Target, a DUF2007 domain-containing protein from Nitrospirota: MNGEWVQLLITFDPLEAEMIKDLLESGGIPVVLRSSKVSPYPVNIGKIGEIKVLVKKEDQEAAEEFLREDSHSTGS

Starting binder, a 78-residue minibinder: SELMRNIARAKRNIRRVKIKLAEARQYLSPENIRTFESVISDSEEVLKMNSIPKIIRAKRTLLKHFKKIRSLYAAALQ

A model of the two together, with the target as the first chain:
Amino acid sequence: MNGEWVQLLITFDPLEAEMIKDLLESGGIPVVLRSSKVSPYPVNIGKIGEIKVLVKKEDQEAAEEFLREDSHSTGS
Amino acid sequence: SELMRNIARAKRNIRRVKIKLAEARQYLSPENIRTFESVISDSEEVLKMNSIPKIIRAKRTLLKHFKKIRSLYAAALQ
């Protein structure tokens, strides 16, 4: 059984990161937030302060659908 | 309890929307401010209904509008 954590999305806003975490956990999906520090790879570094929203690999599809369905619920 | 945890999470999200709205307020139209304040007020009323599914829907709505405030704020600073 593989407990690998995979990146669901990235944000630079700590408030947004916490809101996404709280929402996914309400749906039963465990979330880990990981703040980026100075990268050892200057060529490929993102901005300092990026926050990765991580979920378990087995939850990735469910998490994506959960967030996507919120965008569809307001549509026609 | 599960209900109390969901209420606590929603209260934090309401606070986060309020913080972001306060940061962006001087750059937003009165119509946008009224809309965002209405979303906040509606979410506070939903918490009184003691319904986990409704509270989760309120959290989704709060996140959606948080992102909108953030987008309008970023555009104003360009």

Every structure and every binding outcome described here was computed, not measured in a lab.

## Step 1: N13H

For N13H, the model expects binding to hold. Position 13 is on the binder's first helix, where the asparagine packed against the target's M19. The modelled histidine kept that contact, added a hydrogen bond to the backbone of M19, and also reached the target's D22. Both side chains are polar, which may be why the swap was tolerated, but the extra contacts brought no predicted gain. The parent sequence kept N13.

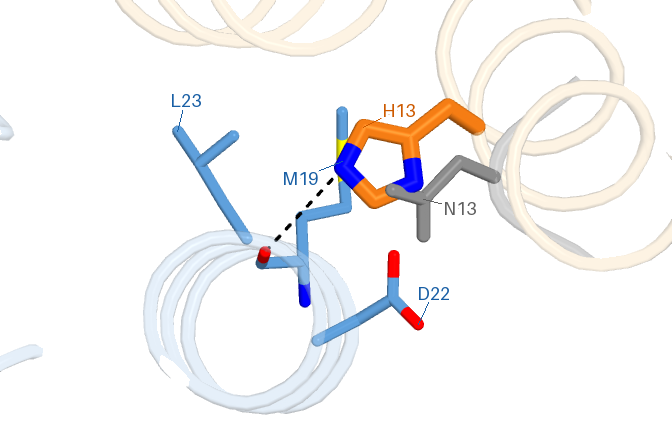
N13H, with the old side chain in gray, the new one in orange, and target residues M19, D22 and L23 in blue. In every panel, a dashed line is a polar contact in that particular model; the text follows the consensus of the predictions, so the two can differ.

## Step 2: I56A

Binding affinity following I56A turns out much lower in the prediction. I56 sits on the binder's third helix, where it packed on the target's S26. Alanine is far smaller, and all that remained was a faint contact with the target's L23. Nearby, the binder's R60 also lost its hydrogen bond to the backbone of the target's F66. The likely reason is size: alanine leaves too little side chain to fill the space isoleucine had occupied. I56 stayed.

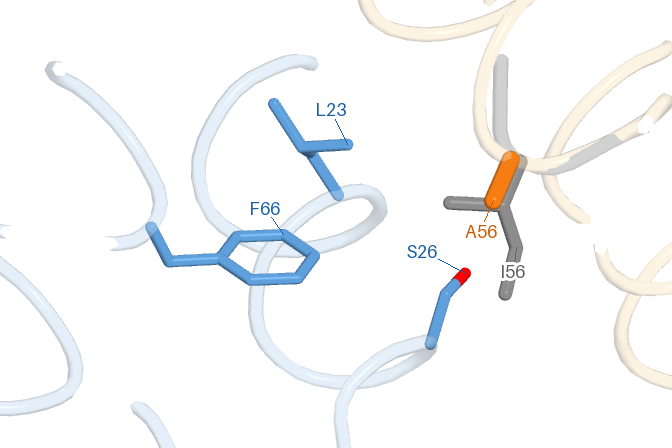
I56A, shown with target residues L23, S26 and F66.

## Step 3: N13L

Computed against the parent sequence, N13L came out strongly negative for binding. This is the position from the first step, now given a greasy side chain instead of a polar one. Leucine still packed on the target's M19 and also touched D22, but the binder's R16 lost both its salt bridge with D22 and its packing on M19, and the binder's I19 came away from the target's L15. R9 and K59 of the binder each picked up a salt bridge with D22, which evidently didn't compensate. A plausible reading is that a nonpolar side chain is a poor neighbor for the charged D22. The parent kept its asparagine.

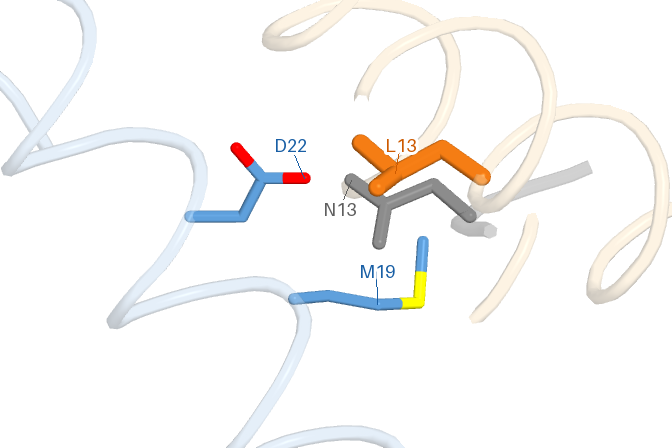
N13L, shown with target residues M19 and D22.

## Step 4: I56M

If I56M is made, binding to the target is likely to be poorer. Methionine, long and flexible, held on to the target's S26 and added packing on F66, while the binder's K59 gained contact with the target's L23. Against that, R60 again lost its hydrogen bond to the backbone of F66. That loss may outweigh the added packing, though the contacts alone can't settle it. Isoleucine remained at position 56.

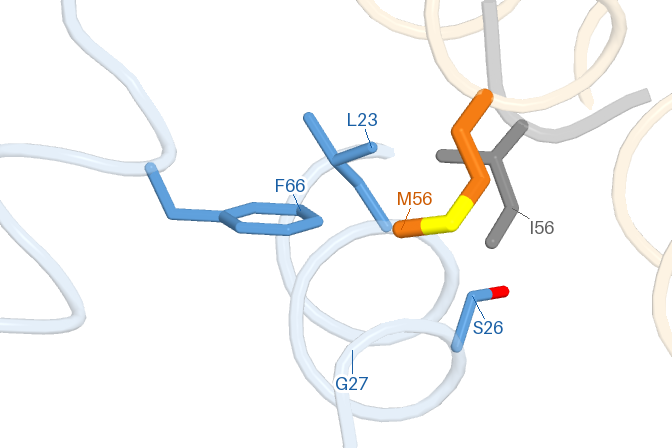
I56M, shown with target residues L23, S26, G27 and F66.

## Step 5: K59Y

One would expect the K59Y variant to bind the target just as tightly as the parent sequence. K59, on the third helix, made a hydrogen bond to the target's S26. Tyrosine replaced that bond with packing on S26 and L23, its aromatic ring suiting the nonpolar leucine. Meanwhile the binder's N6 lost its own hydrogen bond to S26. The gains and losses may roughly cancel. The mutation was not carried forward.

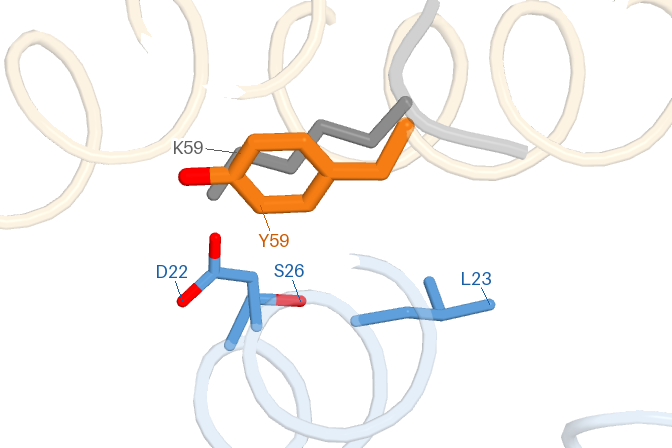
K59Y, shown with target residues D22, L23 and S26.

## Step 6: I56L

For I56L, the model expects binding to fall. Leucine has the same number of atoms as isoleucine but branches at a different point. In place of isoleucine's packing on the target's S26, it made only slight contact with S26, L23 and F66. The difference in shape probably accounts for the looser fit, since size and polarity hardly change. The parent kept I56.

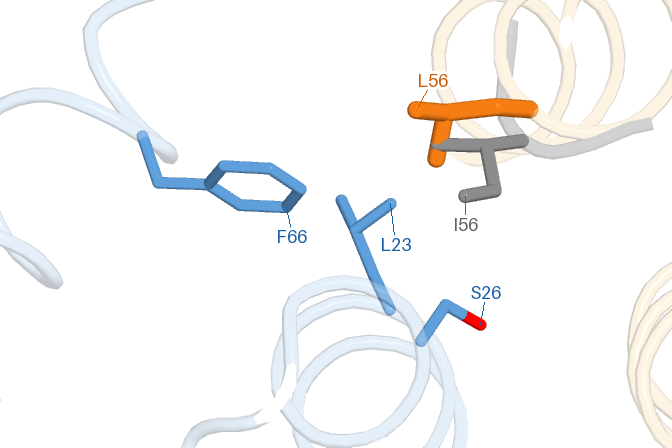
I56L, shown with target residues L23, S26 and F66.

## Step 7: F66A

Binding affinity following F66A turns out unchanged, according to the model. The binder's F66, on the third helix, packed on four target residues: D13, L15, E16 and M19. Alanine kept only M19. Losing a large aromatic ring would normally be expected to cost something, and the contacts don't explain why it didn't here. The phenylalanine stayed in the parent.

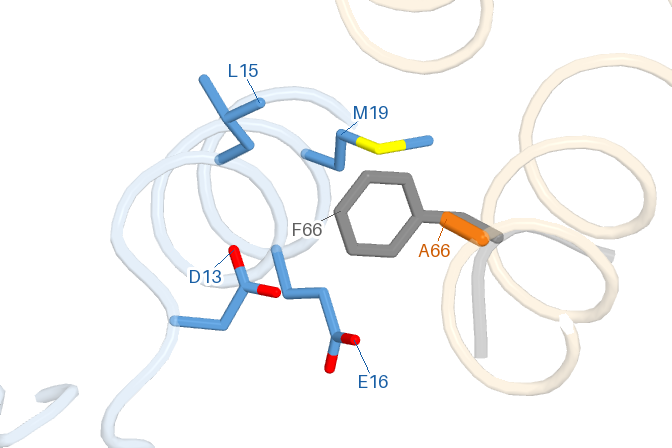
F66A, shown with target residues D13, L15, E16 and M19.

## Step 8: L62S

Computed against the parent sequence, L62S came out flat for binding. L62 lies on the third helix at the margin of the interface, only grazing the target's M19, and the serine did the same. The binder's N13 gained a hydrogen bond to the backbone of M19, with no predicted benefit. A side chain with so little contact probably has little to lose when it becomes small and polar. L62 was retained.

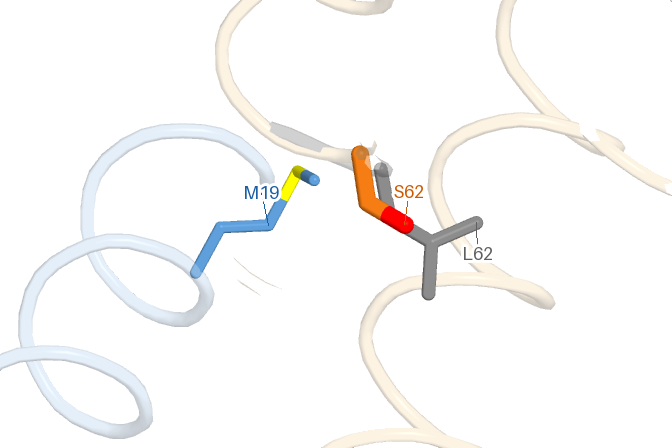
L62S, shown with target residue M19.

## Step 9: K67Q

If K67Q is made, binding to the target is likely to be better. K67 is on the third helix, and despite its positive charge it made only slight contact with the target's acidic E16. Glutamine formed a hydrogen bond to E16 instead. That new bond is the simplest explanation for the predicted gain: a neutral, polar side chain can still pair well with an acid. K67Q was carried forward, so the parent sequence now had Q67.

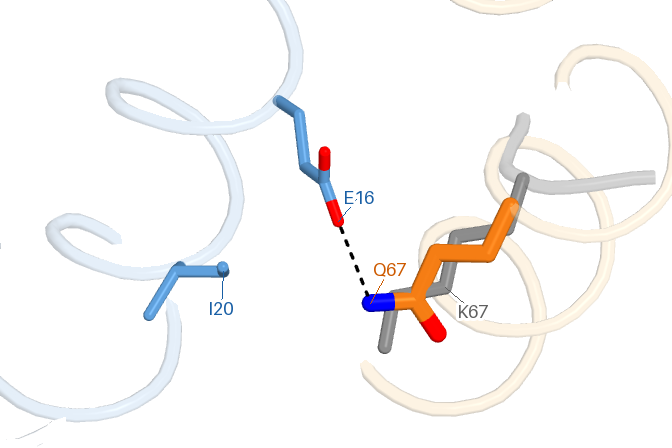
K67Q, shown with target residues E16 and I20.

## Step 10: K59M

One would expect the K59M variant to bind the target more tightly than the parent sequence. The lysine's hydrogen bond to the target's S26 disappeared, and methionine itself only brushed S26 and L23. Around it, the binder's N6 and R9 both came to pack on S26, and R9 exchanged its salt bridge with the target's E25 for packing. Losing two polar interactions makes this an unexpected gain, and the contacts don't clearly account for it. K59M joined K67Q in the parent.

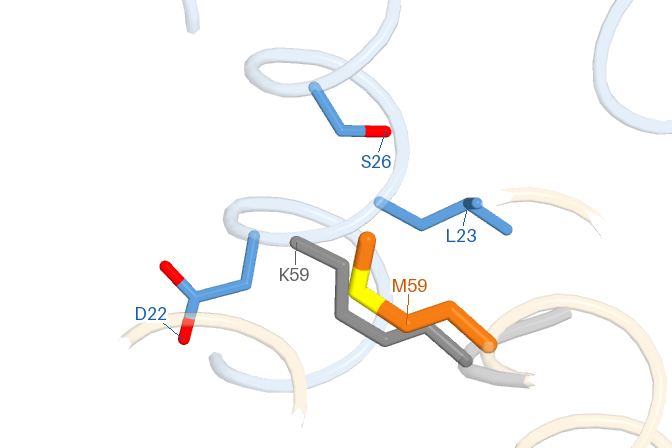
K59M, shown with target residues D22, L23 and S26.

## Step 11: R70S

For R70S, the model expects binding to hold. R70, near the end of the third helix, made salt bridges with the target's D13 and E16. Serine is short and uncharged, and it barely reached D13. Other binder residues still engaged both acids, K20 at D13 and Q67 at E16, which may be why the loss didn't show. The arginine stayed.

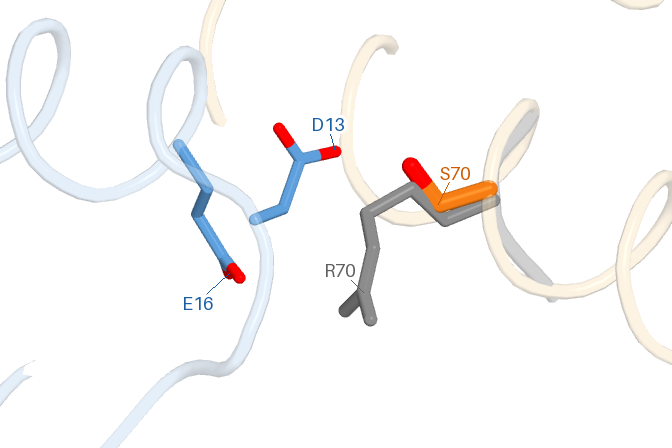
R70S, shown with target residues D13 and E16.

## Step 12: L63K

Binding affinity following L63K turns out unchanged in the model. In the parent, L63 on the third helix packed on the target's I20. Lysine reached much further, touching M19, I20, L23 and L67 and forming a salt bridge with D70. The binder's R70 also gained packing on E16, while V17 lost its contact with M19. One possible reason for the level result is that placing a charge among mostly nonpolar neighbors offsets the new salt bridge. L63 was kept.

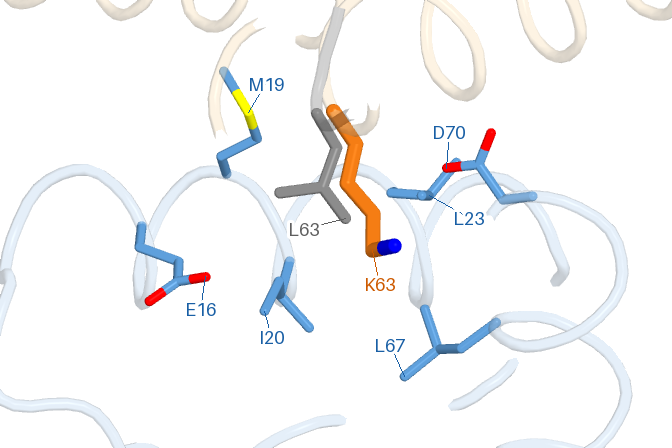
L63K, shown with target residues E16, M19, I20, L23, L67 and D70.

## Step 13: L62F

Computed against the parent sequence, L62F came out negative for binding. Like the leucine before it, the phenylalanine only skimmed the target's M19, and no other contact changed. The listed contacts therefore don't explain the drop. Leucine remained at position 62.

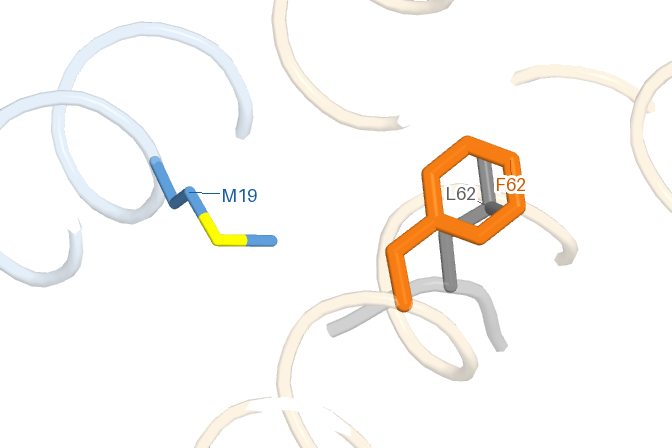
L62F, shown with target residue M19.

## Step 14: I56L

If I56L is made in this newer parent, binding to the target is likely to be comparable. Here I56 packed on the target's S26 and F66, and leucine kept only S26. Around it, the binder's N6 gained a hydrogen bond to S26, and M59 packed on D22 and L23. Those neighboring contacts may have made up for the lost one, which would fit the poorer result for the same mutation in the earlier background. I56 stayed.

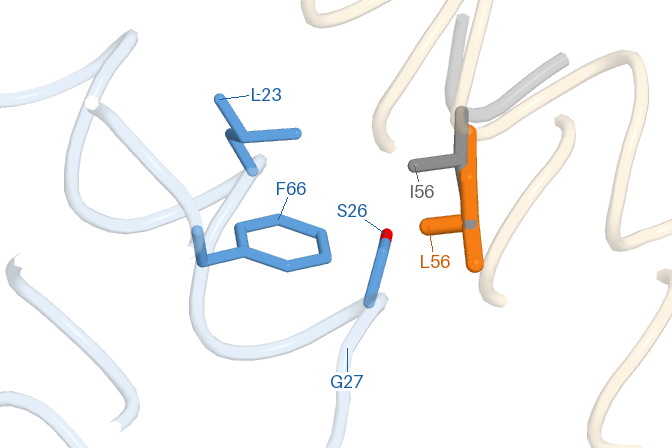
I56L in the newer parent, shown with target residues L23, S26, G27 and F66.

## Step 15: L63W

One would expect the L63W variant to bind the target just as tightly as the parent sequence. Tryptophan kept the packing on the target's I20, extended it to L23 and L67, and added a hydrogen bond to E16. Its large aromatic ring suits such nonpolar neighbors, yet the prediction showed no gain, and the contacts don't say why. The parent kept L63.

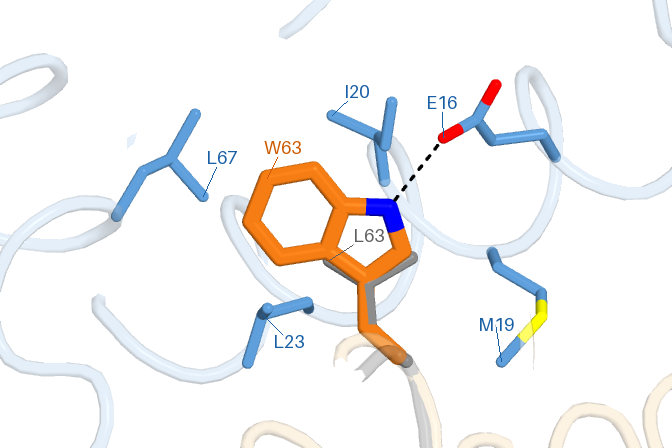
L63W, shown with target residues E16, M19, I20, L23 and L67.

## Step 16: K20R

For K20R, the model expects binding to hold. K20, on the first helix, made a salt bridge with the target's D13. Arginine preserved it and added packing on L15. Since both side chains are positively charged, the key interaction probably carried over intact. Lysine remained.

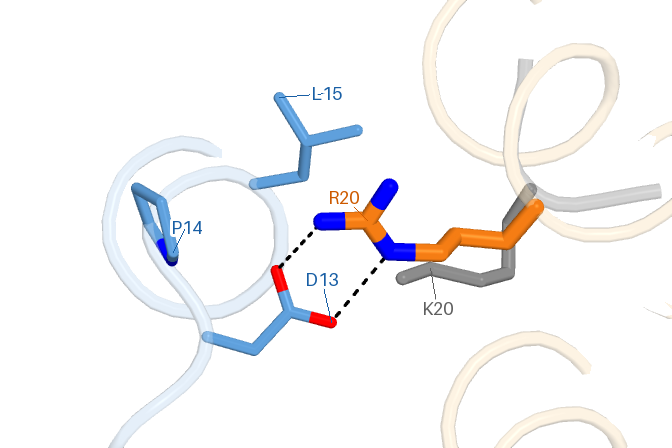
K20R, shown with target residues D13, P14 and L15.

## The final design

The best design carries two mutations, K67Q and K59M, and is predicted to bind far better than the starting binder.

Final binder: SELMRNIARAKRNIRRVKIKLAEARQYLSPENIRTFESVISDSEEVLKMNSIPKIIRAMRTLLKHFQKIRSLYAAALQ

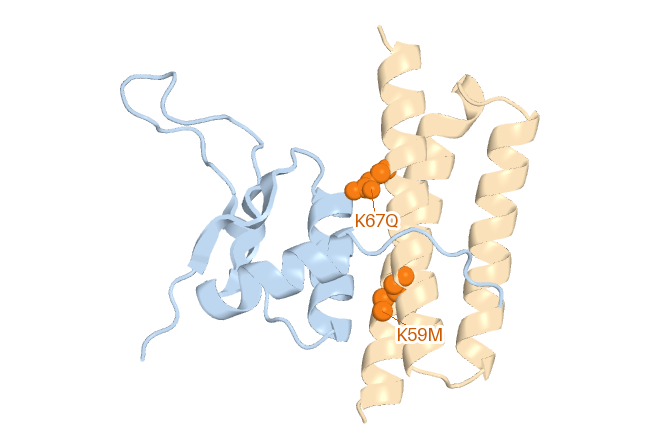
The whole final complex, with the target in pale blue, the binder in pale orange, and the side chains that differ from the start as orange spheres.

## What this target wants from a binder

The predictions favor a binder that lays two helices against the target, with nonpolar side chains in the middle and polar or positive ones facing its acids. Position 56 is the most demanding spot tested. It wants isoleucine: alanine was much worse, methionine was worse, and leucine matched it only once Q67 and M59 were in place.

Position 13 favors a polar side chain beside M19 and D22. Asparagine and histidine were level, while leucine is one to avoid. At position 67, glutamine's hydrogen bond to E16 was favored over lysine. At position 59, methionine was predicted to improve on lysine, and tyrosine to do as well as lysine, so the lysine's hydrogen bond to S26 seems dispensable, though why methionine did better is unclear.

Position 62 accepts leucine or serine, but the bulkier phenylalanine is best avoided. Positions 63, 66 and 70 tolerated quite different side chains, and the extra contacts gained at position 63 brought no predicted improvement. At position 20, either positive side chain served to pair with D13.

R12 and R16 form salt bridges with D22, and R60 forms one with E69. Positive charge suits these acids, but none of the three arginines was mutated, so their importance remains untested.